# Nanobody interface with a Parvularcula marina YciI family protein

Target, a YciI family protein from Parvularcula marina: MKYMLLIAEDEAANPMPSGGPAFEAYMAPWAAYTQKLQEAGAMSSGAPLELSHTAKSVRVRDGGRTVQDGPYTDSKEQLGGFYIIEAGSMEEALNWAAECPGAKTGVVEVRPIPGWAE

Starting nanobody (VHH), numbered sequentially along the chain: QVQLVESGGGLVQPGGSLRLSCAASGINLIIFNMGWYRQAPGKQRELVARSPYGEPPEYADSVKGRFTISRDNDKSTVYLQMNSLKPEDTAVYYCNILAFDLDEREFKSSWGQGTQVTVSS

Co-folded model of the target and the binder:
């Protein structure tokens, strides 16, 4: 069964460096985690997201479209990326989430993806 | 997008040595993890050695003390020094890298074509 790992962090507390050795050091734990998922055959998909201030939210009501700048939620921890993983159970998915670097600096929400949506 | 070229395989007698190399090419990539895997006929591909970014190398138990992985980041090349080779080391050896694509802003995994290592008397 597939699970989405939704990774949220406090963007001010753990900013991504712009480049150079600091960026490489920041990314290395993520590279190690991604490789571990791939070696286990558990990696399906994943991507980082731009910072939450770049987001826009769209609603359509009564045929009218509205767009709001910024993230949908007003929270300290904001969505910064995701993985889609293959796991045999929620407990296995939670074990993967606990190993994620984002679990140490923020939170990883684990959400099952229903089999008909795969 | 990332191309890998392995070399250094061949036929060797038990107790002999070989040095495998794998050169990576591509643009706008940061290469984080480099490693060697092997697959014997009728078996699943298994990890031999890996060189995680900024961390000590890791080895499969079966090759510890005999194999040494090293990397040259300036040349985007990873090496596997194989000493005290045994018939059970016979396999196709594959290089694997995990890189970050700066243009697409995502990790990409790439595999080489494989190089045959045969250990027989």

All structures here were computer models, and their effects on binding were predicted rather than measured.

## The binder loops along the helical face

The first mutant combined F32Y, R50P and N96R. In the starting design, which served as the parent, binder Phe32 in CDR1 lay against target Glu24, Met27, Ala28 and Ala31. Arg50 in CDR2 formed a salt bridge with target Glu39, and Asn96 in CDR3 grazed Gln35. The mutant was predicted to bind worse and could not be placed reliably on the target. Losing the salt bridge may have hurt, but the replacements could not be judged separately.

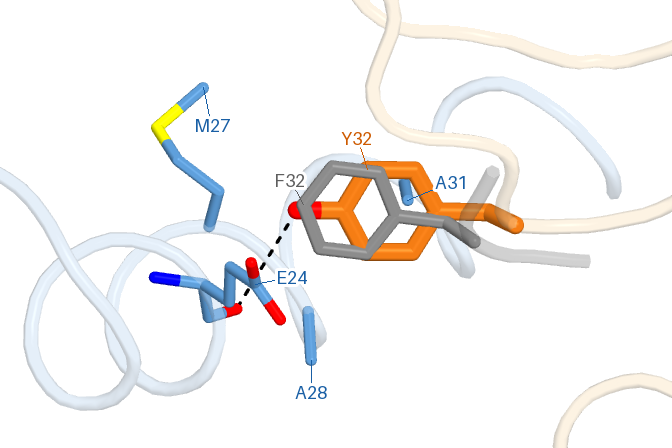
F32Y beside target Glu24, Met27, Ala28 and Ala31, with the old side chain gray, the new one orange and target residues blue. Throughout, dashed lines are the polar contacts of just the one model drawn; some don't hold up in repeat predictions, and the text doesn't count them.

L98G removed a CDR3 side chain that rested on target Ala31, Thr34 and Gln35. Predicted binding was worse, and the binder's position became uncertain. Glycine probably left a gap over the helix and made the loop more flexible.

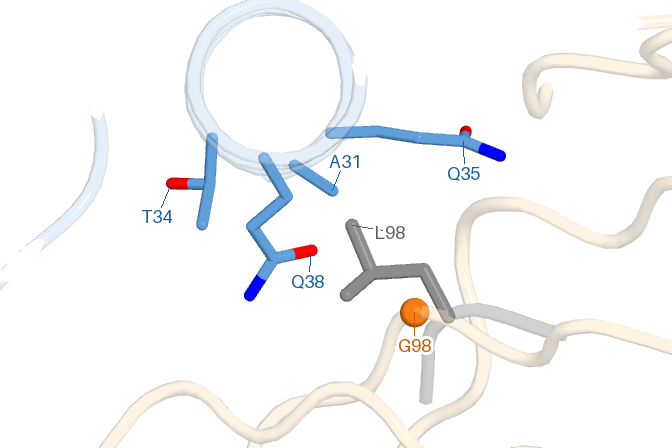
L98G with target Ala31, Thr34, Gln35 and Gln38.

F32P replaced the binder ring that covered target Glu24, Met27, Ala28 and Ala31. This mutant was predicted to bind worse, with no dependable model of the complex. Proline has little reach and restricts the backbone, so it may have both uncovered the patch and distorted CDR1.

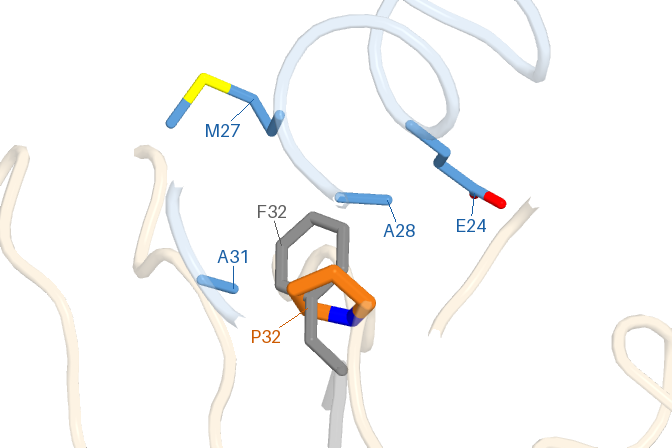
F32P facing target Glu24, Met27, Ala28 and Ala31.

F100H, L102H and F107W changed CDR3 together. Binder Phe100 had contacted target Phe23 and Met27, Leu102 had brushed Phe23, and Phe107 had lain across Met27, Trp30, Ala31 and Thr34. The prediction was for far worse binding, and no clear arrangement emerged. The polar histidines may have suited this greasy surface poorly, or the tryptophan may have been too large.

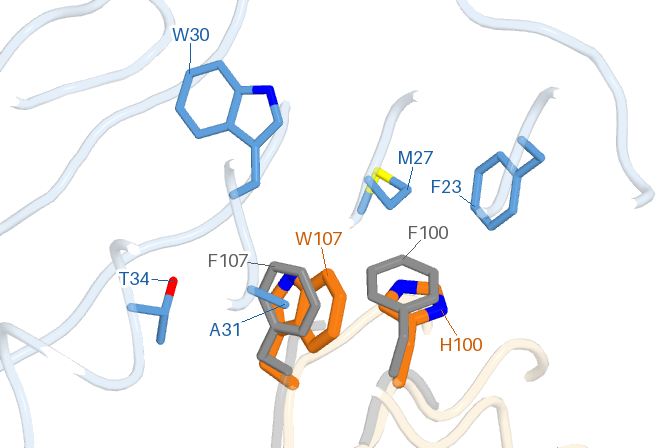
F107W and F100H, laid onto the parent's pose, with target Phe23, Met27, Trp30, Ala31 and Thr34.

Y53Q altered a CDR2 tyrosine that hydrogen-bonded to target Glu24 and leaned on Glu24 and Ala28. The mutant was predicted to bind worse than the parent, and its placement was unreliable. Glutamine can still donate a hydrogen bond, but the flexible chain was presumably a poor substitute for a flat ring.

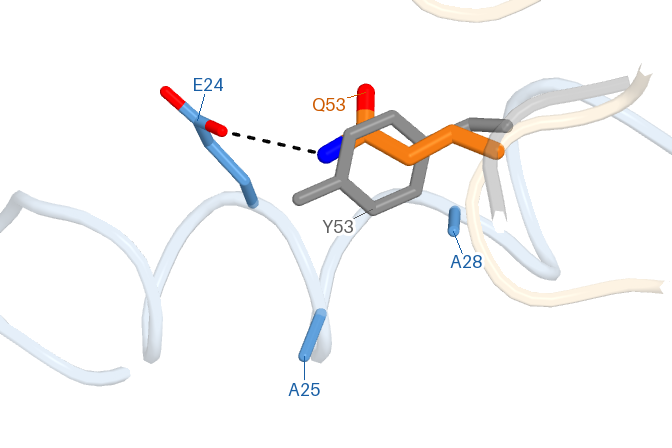
Y53Q near target Glu24, Ala25 and Ala28.

The next mutant carried F32M, R50I and Y53F. These touched the binder's cover over target Met27 and its neighbours, its salt bridge to Glu39 and its hydrogen bond to Glu24, respectively. Binding was predicted to be worse, and the complex was poorly defined. Neither polar interaction was possible with the new side chains, which may explain the decline, although no single replacement could be blamed.

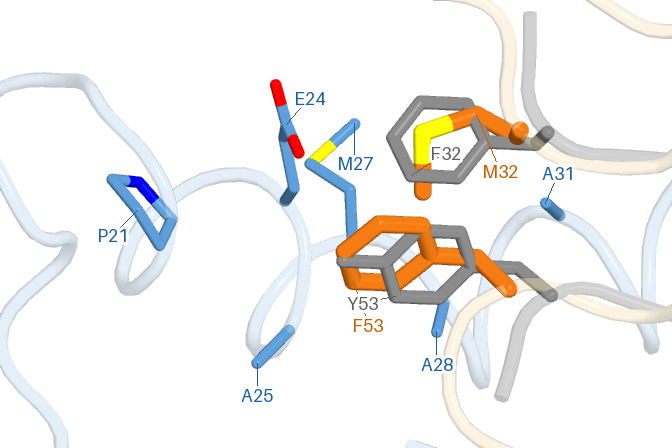
F32M and Y53F with target residues including Glu24, Met27, Ala28 and Ala31.

F100T exchanged the CDR3 ring on target Phe23 and Met27 for a small, polar side chain. It was predicted to bind worse, and the modelling gave no trustworthy pose. Threonine was probably too short to bury these hydrophobic residues. The starting design remained the parent.

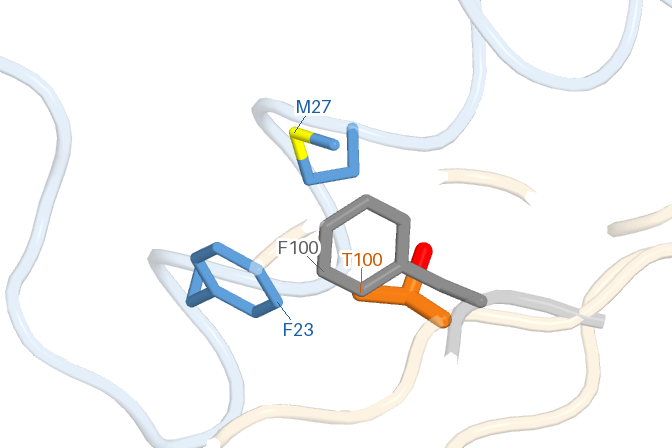
F100T opposite target Phe23 and Met27.

## The Gln38 edge and the hydrophobic patch

S109Y enlarged a CDR3 residue that had made only glancing contact with target Gln38. The mutant was predicted to bind better and became the parent. Tyr109 settled against Gln38, suggesting that its ring reached surface that serine had left mostly uncovered.

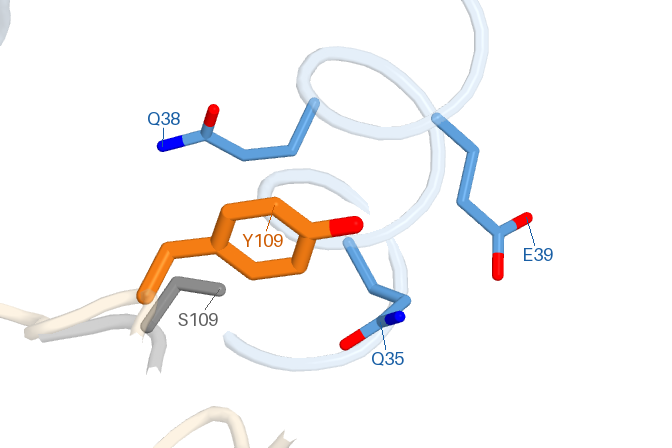
S109Y with target Gln35, Gln38 and Glu39.

I30T, F100Y and Y109F were then made together. Binder Ile30 in CDR1 had contacted target Phe23 and Glu24, Phe100 had covered Phe23 and Met27, and Tyr109 had rested on Gln38. Predicted binding was far worse, with no reliable docking. The mutant added hydroxyls beside hydrophobic Phe23 and removed one beside polar Gln38, and any of these changes could have been costly.

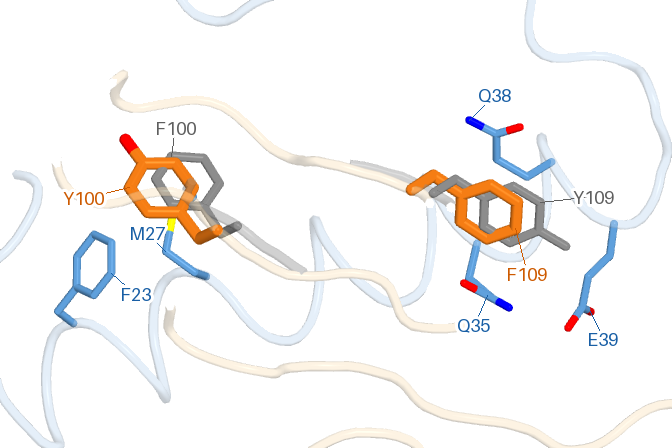
F100Y and Y109F with target Phe23, Met27, Gln35, Gln38 and Glu39.

F107L put an aliphatic side chain in place of the binder ring spanning target Met27, Trp30, Ala31 and Thr34. This mutant was predicted to bind far worse and found no well-defined position. Since leucine is also hydrophobic, the site seemed to need the size and flat shape of phenylalanine.

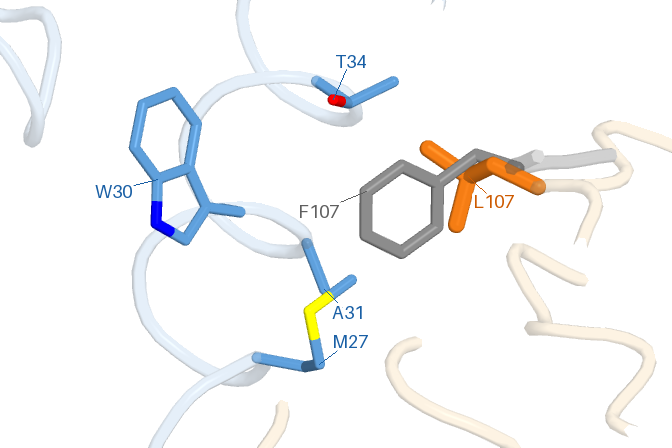
F107L, laid onto the parent's pose, with target Met27, Trp30, Ala31 and Thr34.

## The flanks at Glu24, Glu39 and Pro48

F32Y was next made alone. In this parent, binder Phe32 lay against target Met27, Ala28 and Ala31. The mutant was predicted to bind better, and the replacement was carried forward. Tyr32 kept those contacts, reached Glu24 and hydrogen-bonded to its backbone. The likely gain was an added polar anchor at no cost in ring packing. The first mutant's decline therefore probably came from its other replacements, though its parent was different.

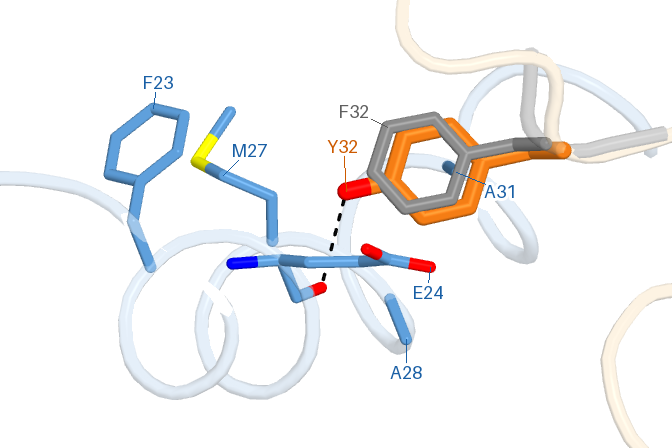
F32Y among target Phe23, Glu24, Met27, Ala28 and Ala31.

Another mutant combined M34W in CDR1, P52R in CDR2 and R105I in CDR3. Binder Met34 and Pro52 had no consistent contact with the target, while Arg105 formed a salt bridge with target Glu50. Better binding was predicted, and all three replacements passed into the new parent. Arg52 joined Arg50 in pairing with target Glu39, Ile105 lay against Pro48 on a strand, and Trp34 made no lasting contact. The new charge pair and nonpolar contact may have outweighed the loss of the Glu50 salt bridge and of binder Tyr53's hydrogen bond to Glu24. Their separate contributions remained unknown.

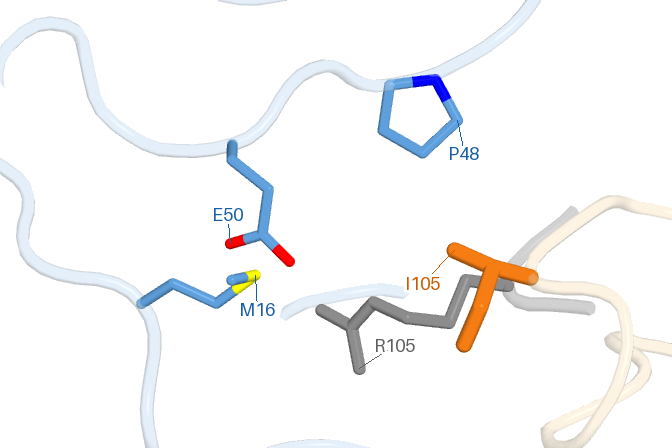
R105I with target Met16, Pro48 and Glu50.

## Side-chain shape at the ends and middle of the helical face

I30P replaced the CDR1 isoleucine that touched target Phe23 and Glu24. The mutant was predicted to bind far worse, and its pose was uncertain. Proline may have shortened the contact with Phe23 or bent the loop that also carried Tyr32.

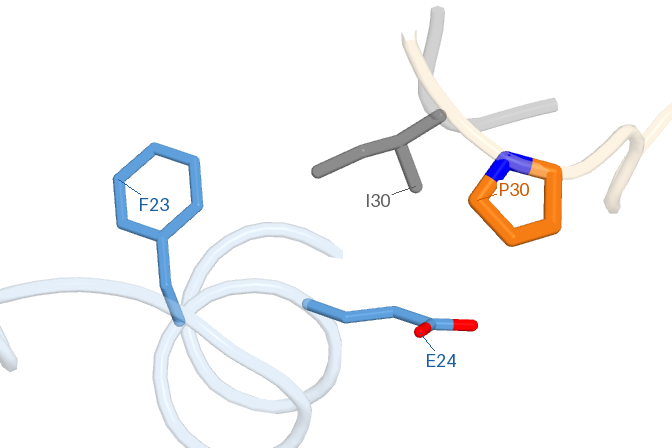
I30P, laid onto the parent's pose, beside target Phe23 and Glu24.

Y109N swapped the binder ring on target Gln38 for a small amide. Binding was predicted to be far worse, with no convincing placement. Asparagine can in principle hydrogen-bond to glutamine, but polarity apparently did not make up for the missing ring.

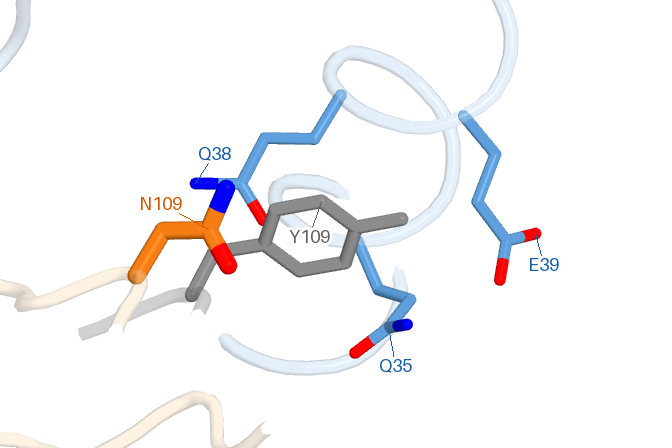
Y109N near target Gln35, Gln38 and Glu39.

L98I changed only the branching of a binder side chain that, in this parent, contacted target Ala31 and Gln35. It was predicted to bind far worse. Ile98 touched Thr34 and Gln35 but no longer Ala31, the binder shifted, and Arg52 lost its salt bridge to target Glu39. Branching closer to the backbone probably spoiled a snug fit, with consequences elsewhere in the interface.

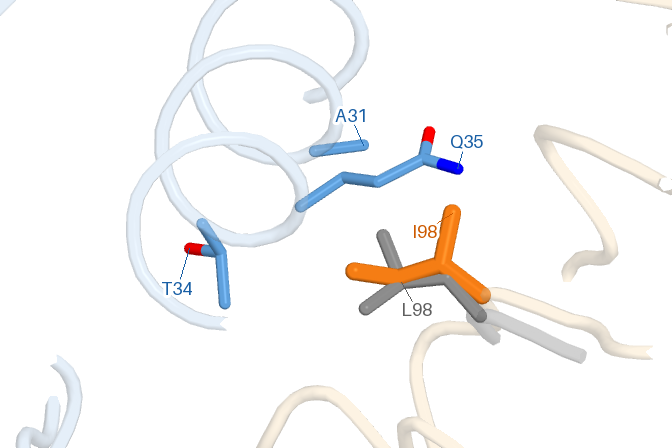
L98I against target Ala31, Thr34 and Gln35.

Y109L put a nonpolar, aliphatic residue where the binder's tyrosine met target Gln38. Far worse binding was predicted, and the complex could not be modelled with confidence. Hydrophobic bulk alone seemed insufficient at this polar edge.

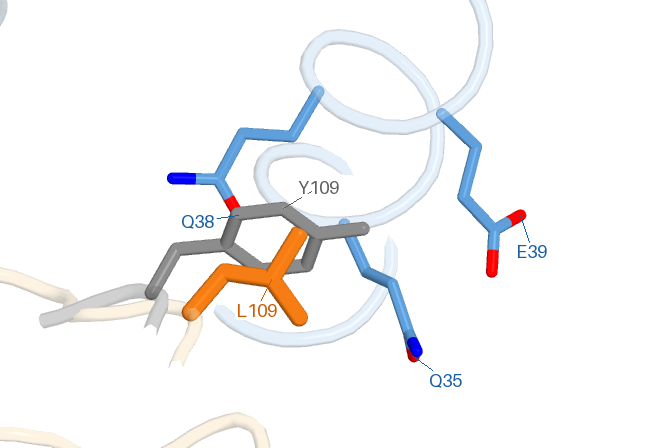
Y109L alongside target Gln35, Gln38 and Glu39.

Y109S restored the starting serine in place of the ring on target Gln38. The mutant was predicted to bind far worse than the parent and had no dependable pose. Serine had been compatible with a defined complex in the starting design, so the later interface may have come to rely more heavily on Tyr109.

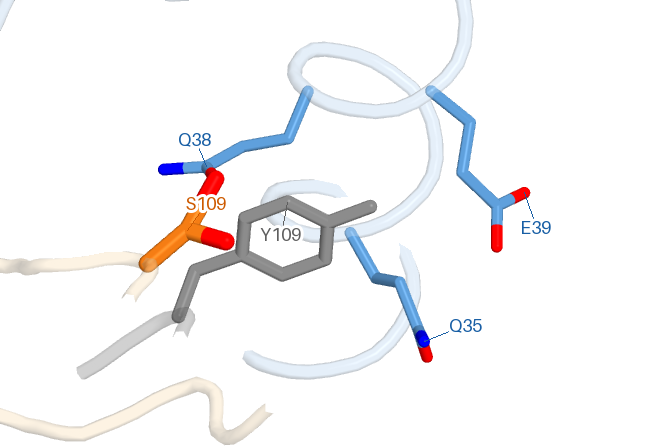
Y109S with target Gln35, Gln38 and Glu39.

## The polar contacts and the strand

Y32F, R52P and I105R together returned three binder positions to their starting residues. Tyr32 had hydrogen-bonded to the target's Glu24 backbone and covered Met27, Ala28 and Ala31, Arg52 had paired with Glu39, and Ile105 had rested on Pro48. This mutant was predicted to bind worse. Phe32 kept the packing without the hydrogen bond, Pro52 made no consistent contact, and Arg105 only skimmed target Met16, Pro48 and Glu50. Binder Asn33 also lost its hydrogen bond to Gln35, and Phe107 its contact with Thr34. Because Trp34 was retained, the result suggested that the three parent residues helped as a group.

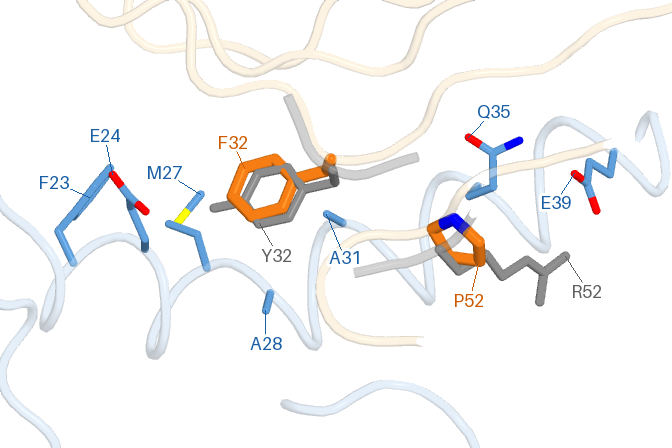
Y32F and R52P with target residues including Glu24, Met27, Ala28, Ala31 and Glu39.

## What the target wants from a binder

The best design carried F32Y, M34W, P52R, R105I and S109Y. It was predicted to bind far better than the starting nanobody, with a confidently modelled interface.

Its sequence: QVQLVESGGGLVQPGGSLRLSCAASGINLIIYNWGWYRQAPGKQRELVARSRYGEPPEYADSVKGRFTISRDNDKSTVYLQMNSLKPEDTAVYYCNILAFDLDEIEFKYSWGQGTQVTVSS

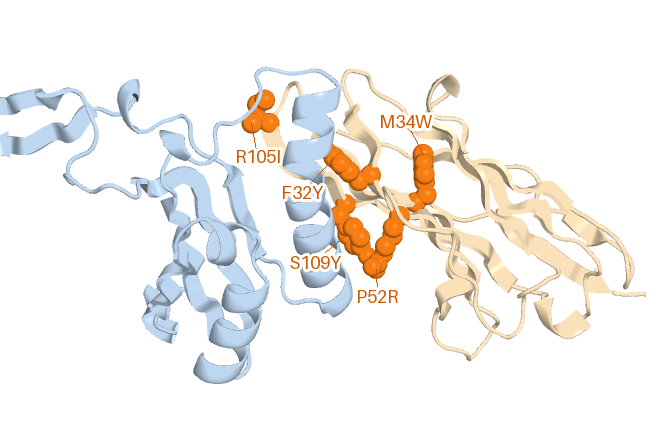
The whole final complex, with the target pale blue, the binder pale orange and side chains that differ from the start as orange spheres.

The predictions favored close-fitting hydrophobic cover over the target's helical face. Binder Ile30, Phe100 and Leu102 gathered around target Phe23, Phe107 spanned Met27, Trp30, Ala31 and Thr34, and Leu98 fitted against Ala31 and Gln35. Shape mattered, since even leucine at 107 or isoleucine at 98 was predicted to bind far worse.

Where the target offered polar groups, the predictions favored tyrosine: binder Tyr32 at the Glu24 backbone, Tyr53 over Glu24 and Ala28, and Tyr109 on Gln38. The best model also paired binder Arg50 and Arg52 with target Glu39, Asn33 with Gln35, and Ile105 with Pro48, though none of these was tested alone. Trp34 had no demonstrated role.

The replacements to avoid, on these predictions, were proline at binder positions 30 and 32, small residues at 98 and 100, and non-aromatic side chains at 53, 107 and 109.